A methionine at the start of a helix in the target, the cell division protein SepF from Prevotellaceae, lies amid a cluster of side chains from the starting nanobody. All structures and binding effects described here come from computation and have yet to be confirmed by experiment.

Target sequence: MVQVITREWEIAKTYIYEVALRDGMIRLDWNDFEMKAWKSKPAVAVKVDEPLGISEMSVKAIDEIKKNINNTLSSVIIIISYKKDQPLMMDELGGMNECLSRLAEEDVEINWGVQEADEITNSRSMTVFAFEKL

Starting nanobody: EVQLAESGGGLVEPGGSLRLSCAASGRISSGSYMGWGRQAPGKQRELVATIDSNGGTGYVDSVKGRFTISRDNAKNTVYLQMNSLKPEDTAVYYCNALSQGRAYHIDESWGQGTQVTVSS

Modelled complex:
């Protein structure tokens, strides 16, 4: 499943309930979102819950983000979720490196985290929150 | 670039304890998280415990309540206190620098690892 969220209040609500209040190995809190929202516009959130590796999920999420923004991408917050009984493997995280390099070349600020989410369908899921320049 | 050196592994009986150390040289500030992973024979490297620059910690379920990660920023050293060890904790333990924030590269550097063997 790929879900696209474009209403600003719903983007913030999704971050609170699915990121800021969750336990995890690399946690982000509300301040991480608020600091970006203060200087840019929360434009879209994309949730990918498909049987894909982290590299493929990141490509899909970024492609979907770019279809749903009207201005230059300013920053992203990337969350990788895993099920409690399927802990994340360290080598899997390296799958993001090409995506991170491409975003850096576009001068996009990046925060990322890793958290537990047992409600996801697949062993891994990715959510990306995108902010546009004003 | 960060260079990482793990130490403190050994052979211990079930229920025993070990304390692992990871000495980092170079700049740690580019990575806001430090962590421990482990690789059991024939398995992939699993993330075990993490610590951020403020001392906030995270653990996988299998070690919660038994392992404690800590850091000494003055010594550029991260520790893993392992208590109530079980045979399934047998693995090579690796220290890793994980980045957050303005991360443009997820760390690919691993130390040589330190062997922990828990056997009766």
């Amino acid at each position: 499943m790929v879900q696209v969220i474009t209403r600003e209040w719903e983007i913030a609500k999704t971050y609170i309930y699915e990121v800021a209040l969750r336990d995890g190995m690399i946690r982000l809190d509300w301040n991480d979102f608020e600091m970006k929202a203060w200087k840019s516009k929360p434009a879209v959130a994309v949730k990918v819950d498909e049987p894909l590796g982290i590299s493929e999920m990141s490509v899909k999420a970024i492609d979907e983000i770019k279809k749903n923004i009207n201005n230059t991408l300013s920053s992203v917050i990337i969350i990788i979720s895993y099920k409690k009984d399927q802990p994340l493997m360290m080598d899997e995280l390296g799958g993001m490196n090409e995506c991170l390099s491409r975003l850096a070349e576009e001068d996009v600020e990046i925060n990322w985290g890793v958290q537990e989410a047992d409600e996801i369908t697949n062993s891994r899921s990715m959510t990306v929150f995108a902010f546009e320049k004003l | 670039e960060v260079q990482l050196a793990e130490s403190g592994g050994g052979l211990v009986e079930p229920g025993g304890s070990l304390r692992l150390s990871c000495a980092a040289s170079g700049r740690i500030s580019s990575g806001s998280y430090m962590g421990w992973g482990r690789q059991a024979p024939g398995k992939q490297r699993e993330l075990v415990a993490t610590i951020d620059s403020n001392g906030g910690t995270g653990y996988v379920d299998s070690v919660k309540g038994r392992f404690t990660i800590s850091r000494d920023n003055a010594k550029n050293t991260v520790y893993l206190q392992m208590n109530s060890l079980k045979p399934e904790d047998t693995a090579v333990y690796y220290c890793n620098a994980l980045s957050q924030g303005r991360a443009y590269h997820i760390d690919e550097s691993w130390g040589q690892g330190t062997q922990v063997t828990v056997s009766s």

Residues are numbered sequentially along each chain, without an antibody numbering scheme. The methionine, target M90, is surrounded by binder R45, L47, N96 and W110. Binder Y33, T50 and T57 engage the target loop spanning M25 to R27, while CDR3 runs past target I110 to W112 and sets I106 against the helix bearing target L93 and N97. Each mutant is compared with the template, the best design up to that point, which is initially the starting nanobody.

T50R+L98M is predicted to diminish binding sharply. In the template, T50 of CDR2 rests against target M25 and hydrogen bonds to its backbone, and L98 of CDR3 contacts target I26. The mutant cannot be placed on the target with confidence. A long, charged arginine may not fit where a compact threonine meets the loop, but L98M could also contribute.

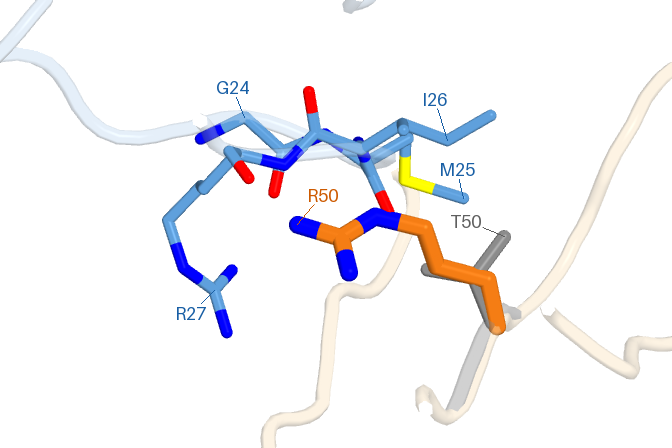
T50R, with the mutant laid onto the template's pose near target G24 to R27, showing the old side chain in gray, the new one in orange and target residues in blue. Each close-up shows one of several predicted models, with close polar atoms joined by dashes; only those that persist from model to model count as bonds in the text.

A103I+Y104L, in CDR3, scores about level with the template. Position 103 remains peripheral, and L104 contacts target W112 where the tyrosine lay against target A104 and I110. Binder Q100 gains a hydrogen bond to the W112 backbone, while binder I106 loses its contacts with target M96, N97 and L100. These changes may offset each other, and the template is unchanged.

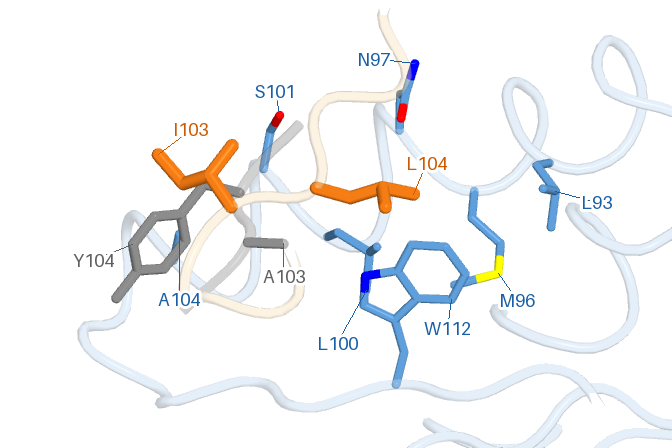
A103I+Y104L with nearby target residues, including L100, S101, A104 and W112.

Y33W+A103V+H105A gives a large predicted gain and becomes the template. In CDR1, W33 keeps the contact with target I26 and lies against R27, in place of the tyrosine's hydrogen bond to the R27 backbone. V103 reaches target I110, and A105 settles against target N97, which the histidine only grazed. Binder L98 and Q100 both engage target W112, and binder R45 adds a backbone hydrogen bond to target D91. A broader ring on the loop and a smaller residue beside the helix plausibly improve the fit, although the three effects cannot be separated.

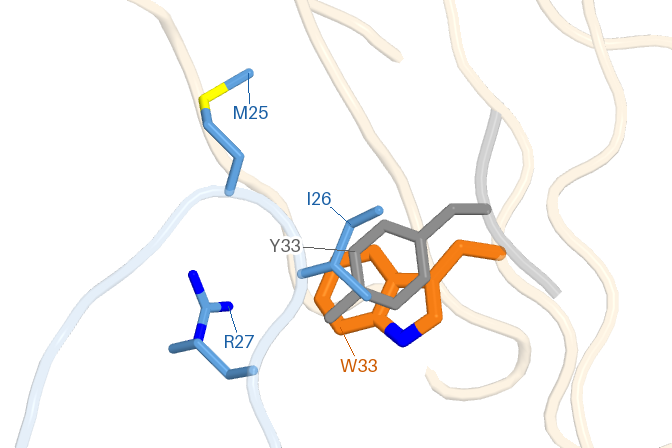
Y33W beside target M25, I26 and R27.

Y104L on its own comes out behind in the prediction. The tyrosine contacts target A104, whereas the leucine finds no lasting partner, and binder L98 and A105 lose their packing with target I26 and N97, respectively. The aromatic ring may help seat CDR3 in this template. The same mutation was part of a neutral pair earlier, so its effect seems to depend on the surrounding residues.

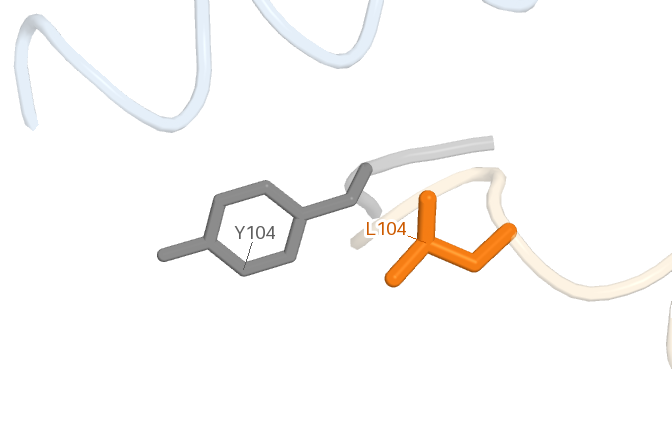
Y104L, with the template laid onto the mutant's pose and no target residue near enough to be drawn.

M34V+S99H is predicted to boost binding and is carried forward. Neither methionine nor valine at CDR1 position 34 contacts the target steadily, and H99 in CDR3 keeps the serine's backbone hydrogen bond to target W112. The differences lie elsewhere: binder L47 gains a backbone pairing with target L88, and binder R45 and V60 contact target D91 and M25. Some contacts are lost, including a salt bridge from binder R102 to target D107. The benefit is probably indirect, perhaps through altered support of the binder's loops.

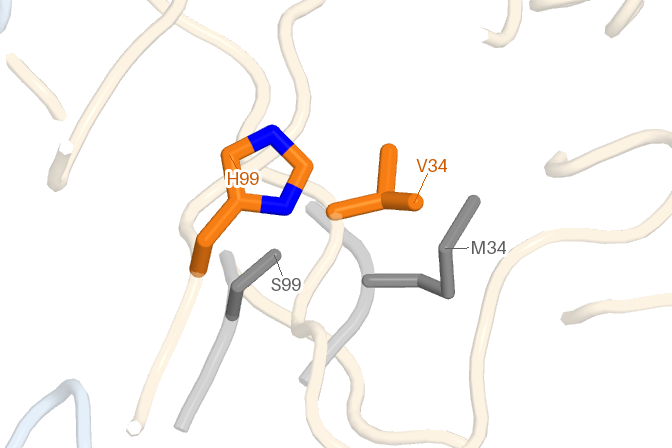
M34V+S99H, with no target residue near enough to be drawn.

I106M is computed to be strongly unfavorable. Like the isoleucine, the methionine contacts target M90 and L93 and keeps a backbone hydrogen bond to N97. However, the preceding CDR3 residues V103 and A105 lose their backbone hydrogen bonds to target S101 and N97. The stiffer, β-branched isoleucine may hold this stretch against the helix in a way that flexible methionine does not.

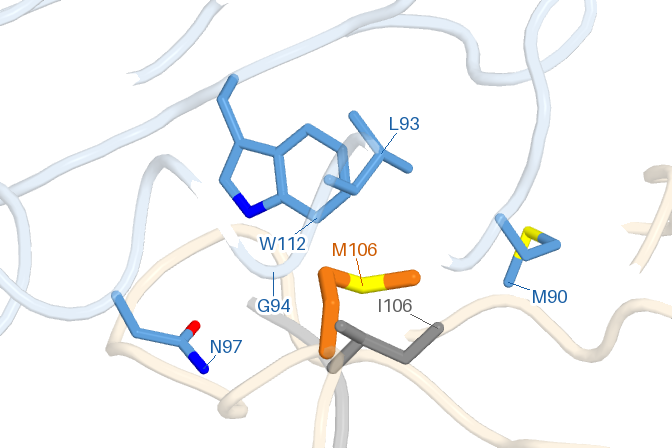
I106M among target M90, L93, G94, N97 and W112.

V103T scores above the template and replaces it. The valine contacts target A104 and pairs through its backbone with S101, whereas the threonine only brushes target L100 and A104. Binder L47 also gains packing against target L88. The local contacts do not explain the improvement, although a hydroxyl may be more comfortable than a methyl group at the edge of the interface.

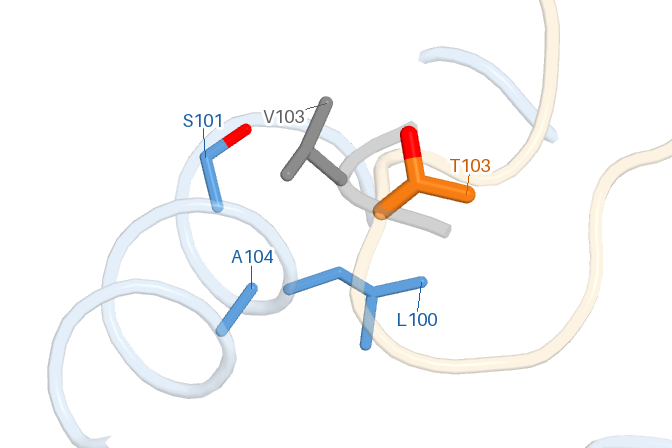
V103T next to target L100, S101 and A104.

G58V+Y59M, in CDR2, produces a large predicted loss. Both original residues only skim target M25; V58 now presses against it, and M59 has no stable target contact. The pose shifts, separating binder W33 from target M25 and binder E46 from target P87, and breaking the backbone pairing of binder L47 with target L88. A side chain at position 58 may crowd the loop, though loss of the tyrosine may matter too.

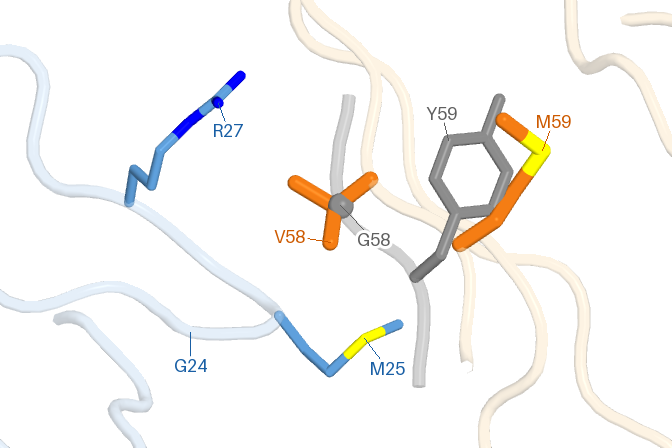
G58V+Y59M near target G24, M25 and R27.

D52L+Q100L+T103L comes out far behind in the prediction, with no reliable binding arrangement. In the template, D52 of CDR2 has no steady target partner and T103 is marginal, but Q100 lies against target W112 and hydrogen bonds to its backbone. A leucine side chain cannot make that bond. All three mutations trade polar groups for hydrophobic ones, and none can be singled out as the cause.

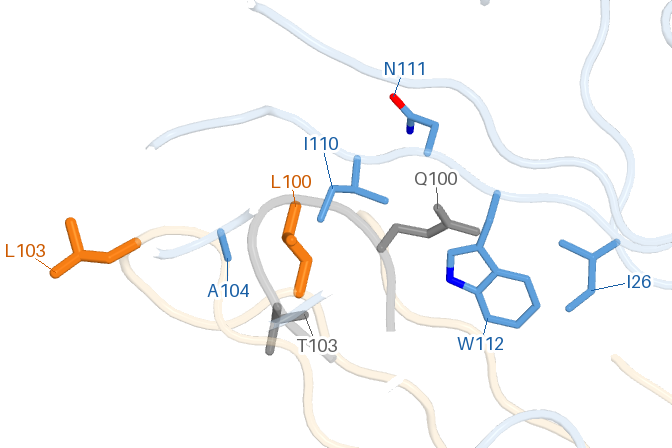
Q100L+T103L, with the mutant laid onto the template's pose near target I26, A104 and I110 to W112.

G35R+T50N is predicted to diminish binding greatly, and again no dependable pose emerges. G35 of CDR1 lies just within reach of target M90, so arginine would bring bulk and charge to a hydrophobic spot. Asparagine at position 50 remains polar but lacks the branched shape with which threonine meets target M25. Either change could disrupt the interface.

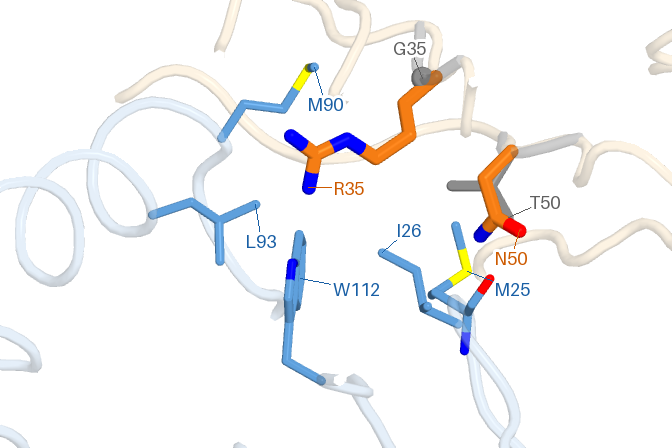
G35R+T50N, with the mutant laid onto the template's pose near target M25, I26, M90, L93 and W112.

Q100L+Y104R scores below the template. L100 keeps neither the hydrogen bond nor the packing that glutamine made with target W112. R104 only grazes target N97, against which the tyrosine now rests in the template, and binder E108 loses its hydrogen bond to N97. CDR3 thus appears to loosen on both the strand and the helix. A pose survives, which suggests that Q100L alone does not account for its disappearance in the triple-leucine mutant.

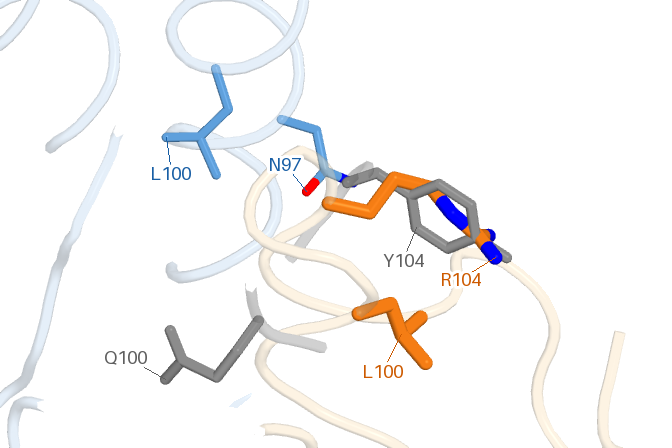
Q100L+Y104R, with the template laid onto the mutant's pose near target N97 and L100.

G35H+Q100Y+G101K is computed to be highly unfavorable, and its placement on the target is uncertain. It replaces the glutamine that engages target W112 and adds large side chains at two glycines, G35 near target M90 and G101 near target I110. Crowding or lost backbone flexibility could be responsible.

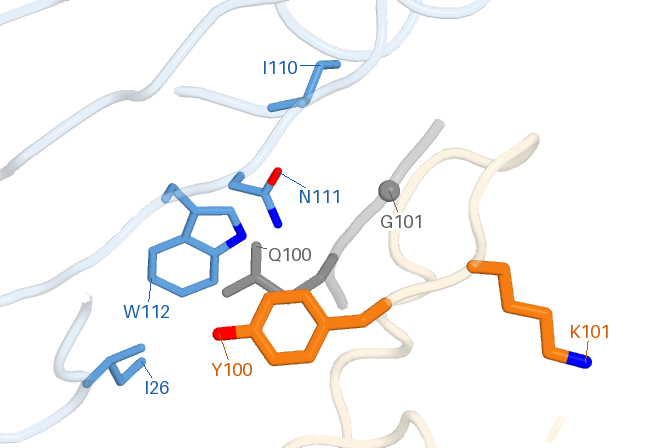
Q100Y+G101K, with the mutant laid onto the template's pose near target I26, I110, N111 and W112.

I106N brings a steep predicted loss. The asparagine makes only slight contact with target N97, giving up the backbone hydrogen bond there and the packing with target M90 and L93. Binder R45 and L47 also lose packing with target D91 and L88. A polar amide is probably a poor match for this hydrophobic patch, and together with I106M the result suggests that both shape and hydrophobicity matter.

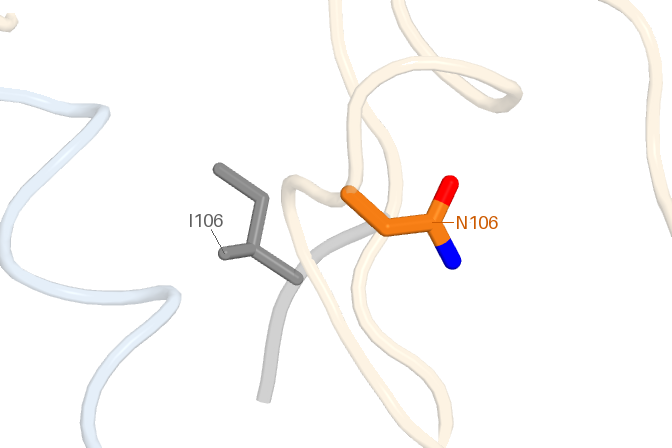
I106N, with the template laid onto the mutant's pose and no target residue near enough to be drawn.

W33I+A105Q+E108Y scores far below the template. I33 retains target I26 but not the tryptophan's contact with M25. Q105 loses the alanine's backbone hydrogen bond to target N97 and its contact with W112. In CDR3, Y108 trades a hydrogen bond to N97 for packing and a backbone-directed hydrogen bond at target G94. This new contact, and those of binder I106 with target M96 and L100, apparently fail to compensate.

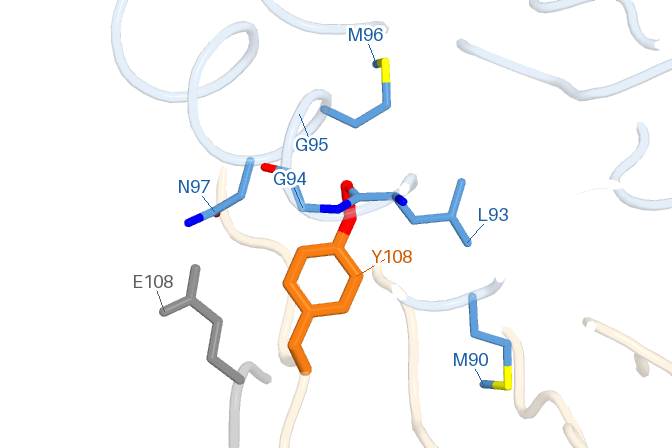
E108Y, with the template laid onto the mutant's pose near target M90 and L93 to N97.

A105S is predicted to diminish binding substantially. Serine preserves the alanine's contacts with target N97 and W112 and adds hydrogen bonds to N97 and the backbone of target L93, while binder L47 loses its packing with target L88. The contacts alone do not account for so large an effect. One possibility is that burying a hydroxyl beside W112 costs more in lost hydration than the new bonds return.

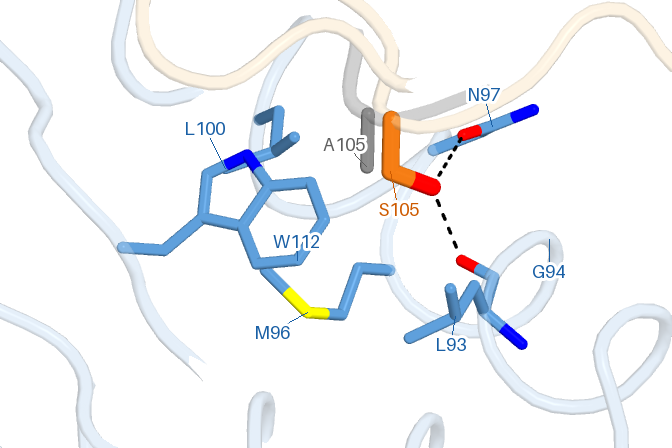
A105S among target L93, G94, M96, N97, L100 and W112.

G35P+R102I+A105Y comes out well behind in the prediction, by a wide margin. P35 contacts target M90, and I102 reaches target E109 where the arginine had no steady partner. Y105, however, loses the alanine's hold on target N97 and W112, and framework residues R45, E46 and L47 lose packing with target D91, P87 and L88. As with glutamine, a larger residue may not fit at position 105, although proline could also distort the backbone at position 35.

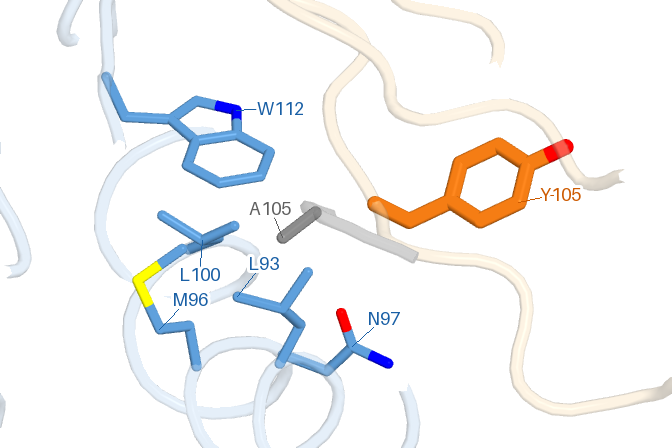
A105Y near target L93, M96, N97, L100 and W112.

The best design overall is Y33W+M34V+S99H+A103T+H105A. It scores far above the starting nanobody, and its interface is predicted with confidence.

Final sequence: EVQLAESGGGLVEPGGSLRLSCAASGRISSGSWVGWGRQAPGKQRELVATIDSNGGTGYVDSVKGRFTISRDNAKNTVYLQMNSLKPEDTAVYYCNALHQGRTYAIDESWGQGTQVTVSS

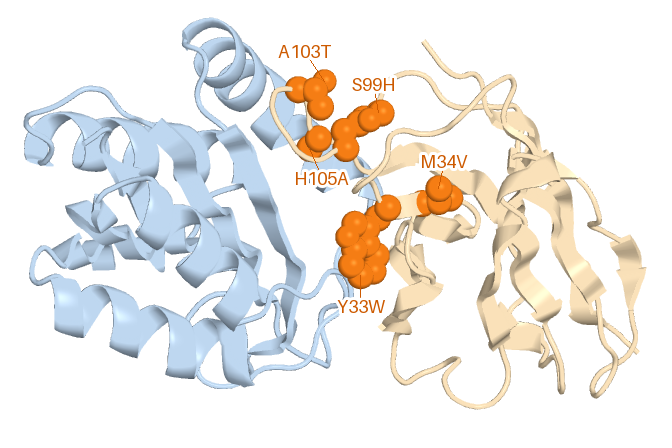
The final complex, with the target in pale blue, the binder in pale orange and side chains that differ from the start as orange spheres.

The predictions favor a binder that covers the hydrophobic surface around target M90, L93 and W112 while hydrogen bonding to the neighboring backbone. The clearest preferences, supported by single mutations, are for branched, hydrophobic isoleucine at binder position 106, small nonpolar alanine at 105, threonine over valine at 103 and tyrosine over leucine at 104. Combined mutations more tentatively favor a large aromatic at 33 and threonine at 50 against the target M25 loop, and glutamine at 100 against target W112. Framework residues Q44 to L47 and W110, which were never varied, cover target P87 to D91, and binder R45 and D61 form salt bridges with target D91 and K84. The predictions argue against polar or flexible replacements at binder position 106, polar or bulky ones at 105 and, less certainly, added side chains at G35, G58 and G101. Extra hydrogen bonds or contacts do not by themselves improve predicted binding at this site.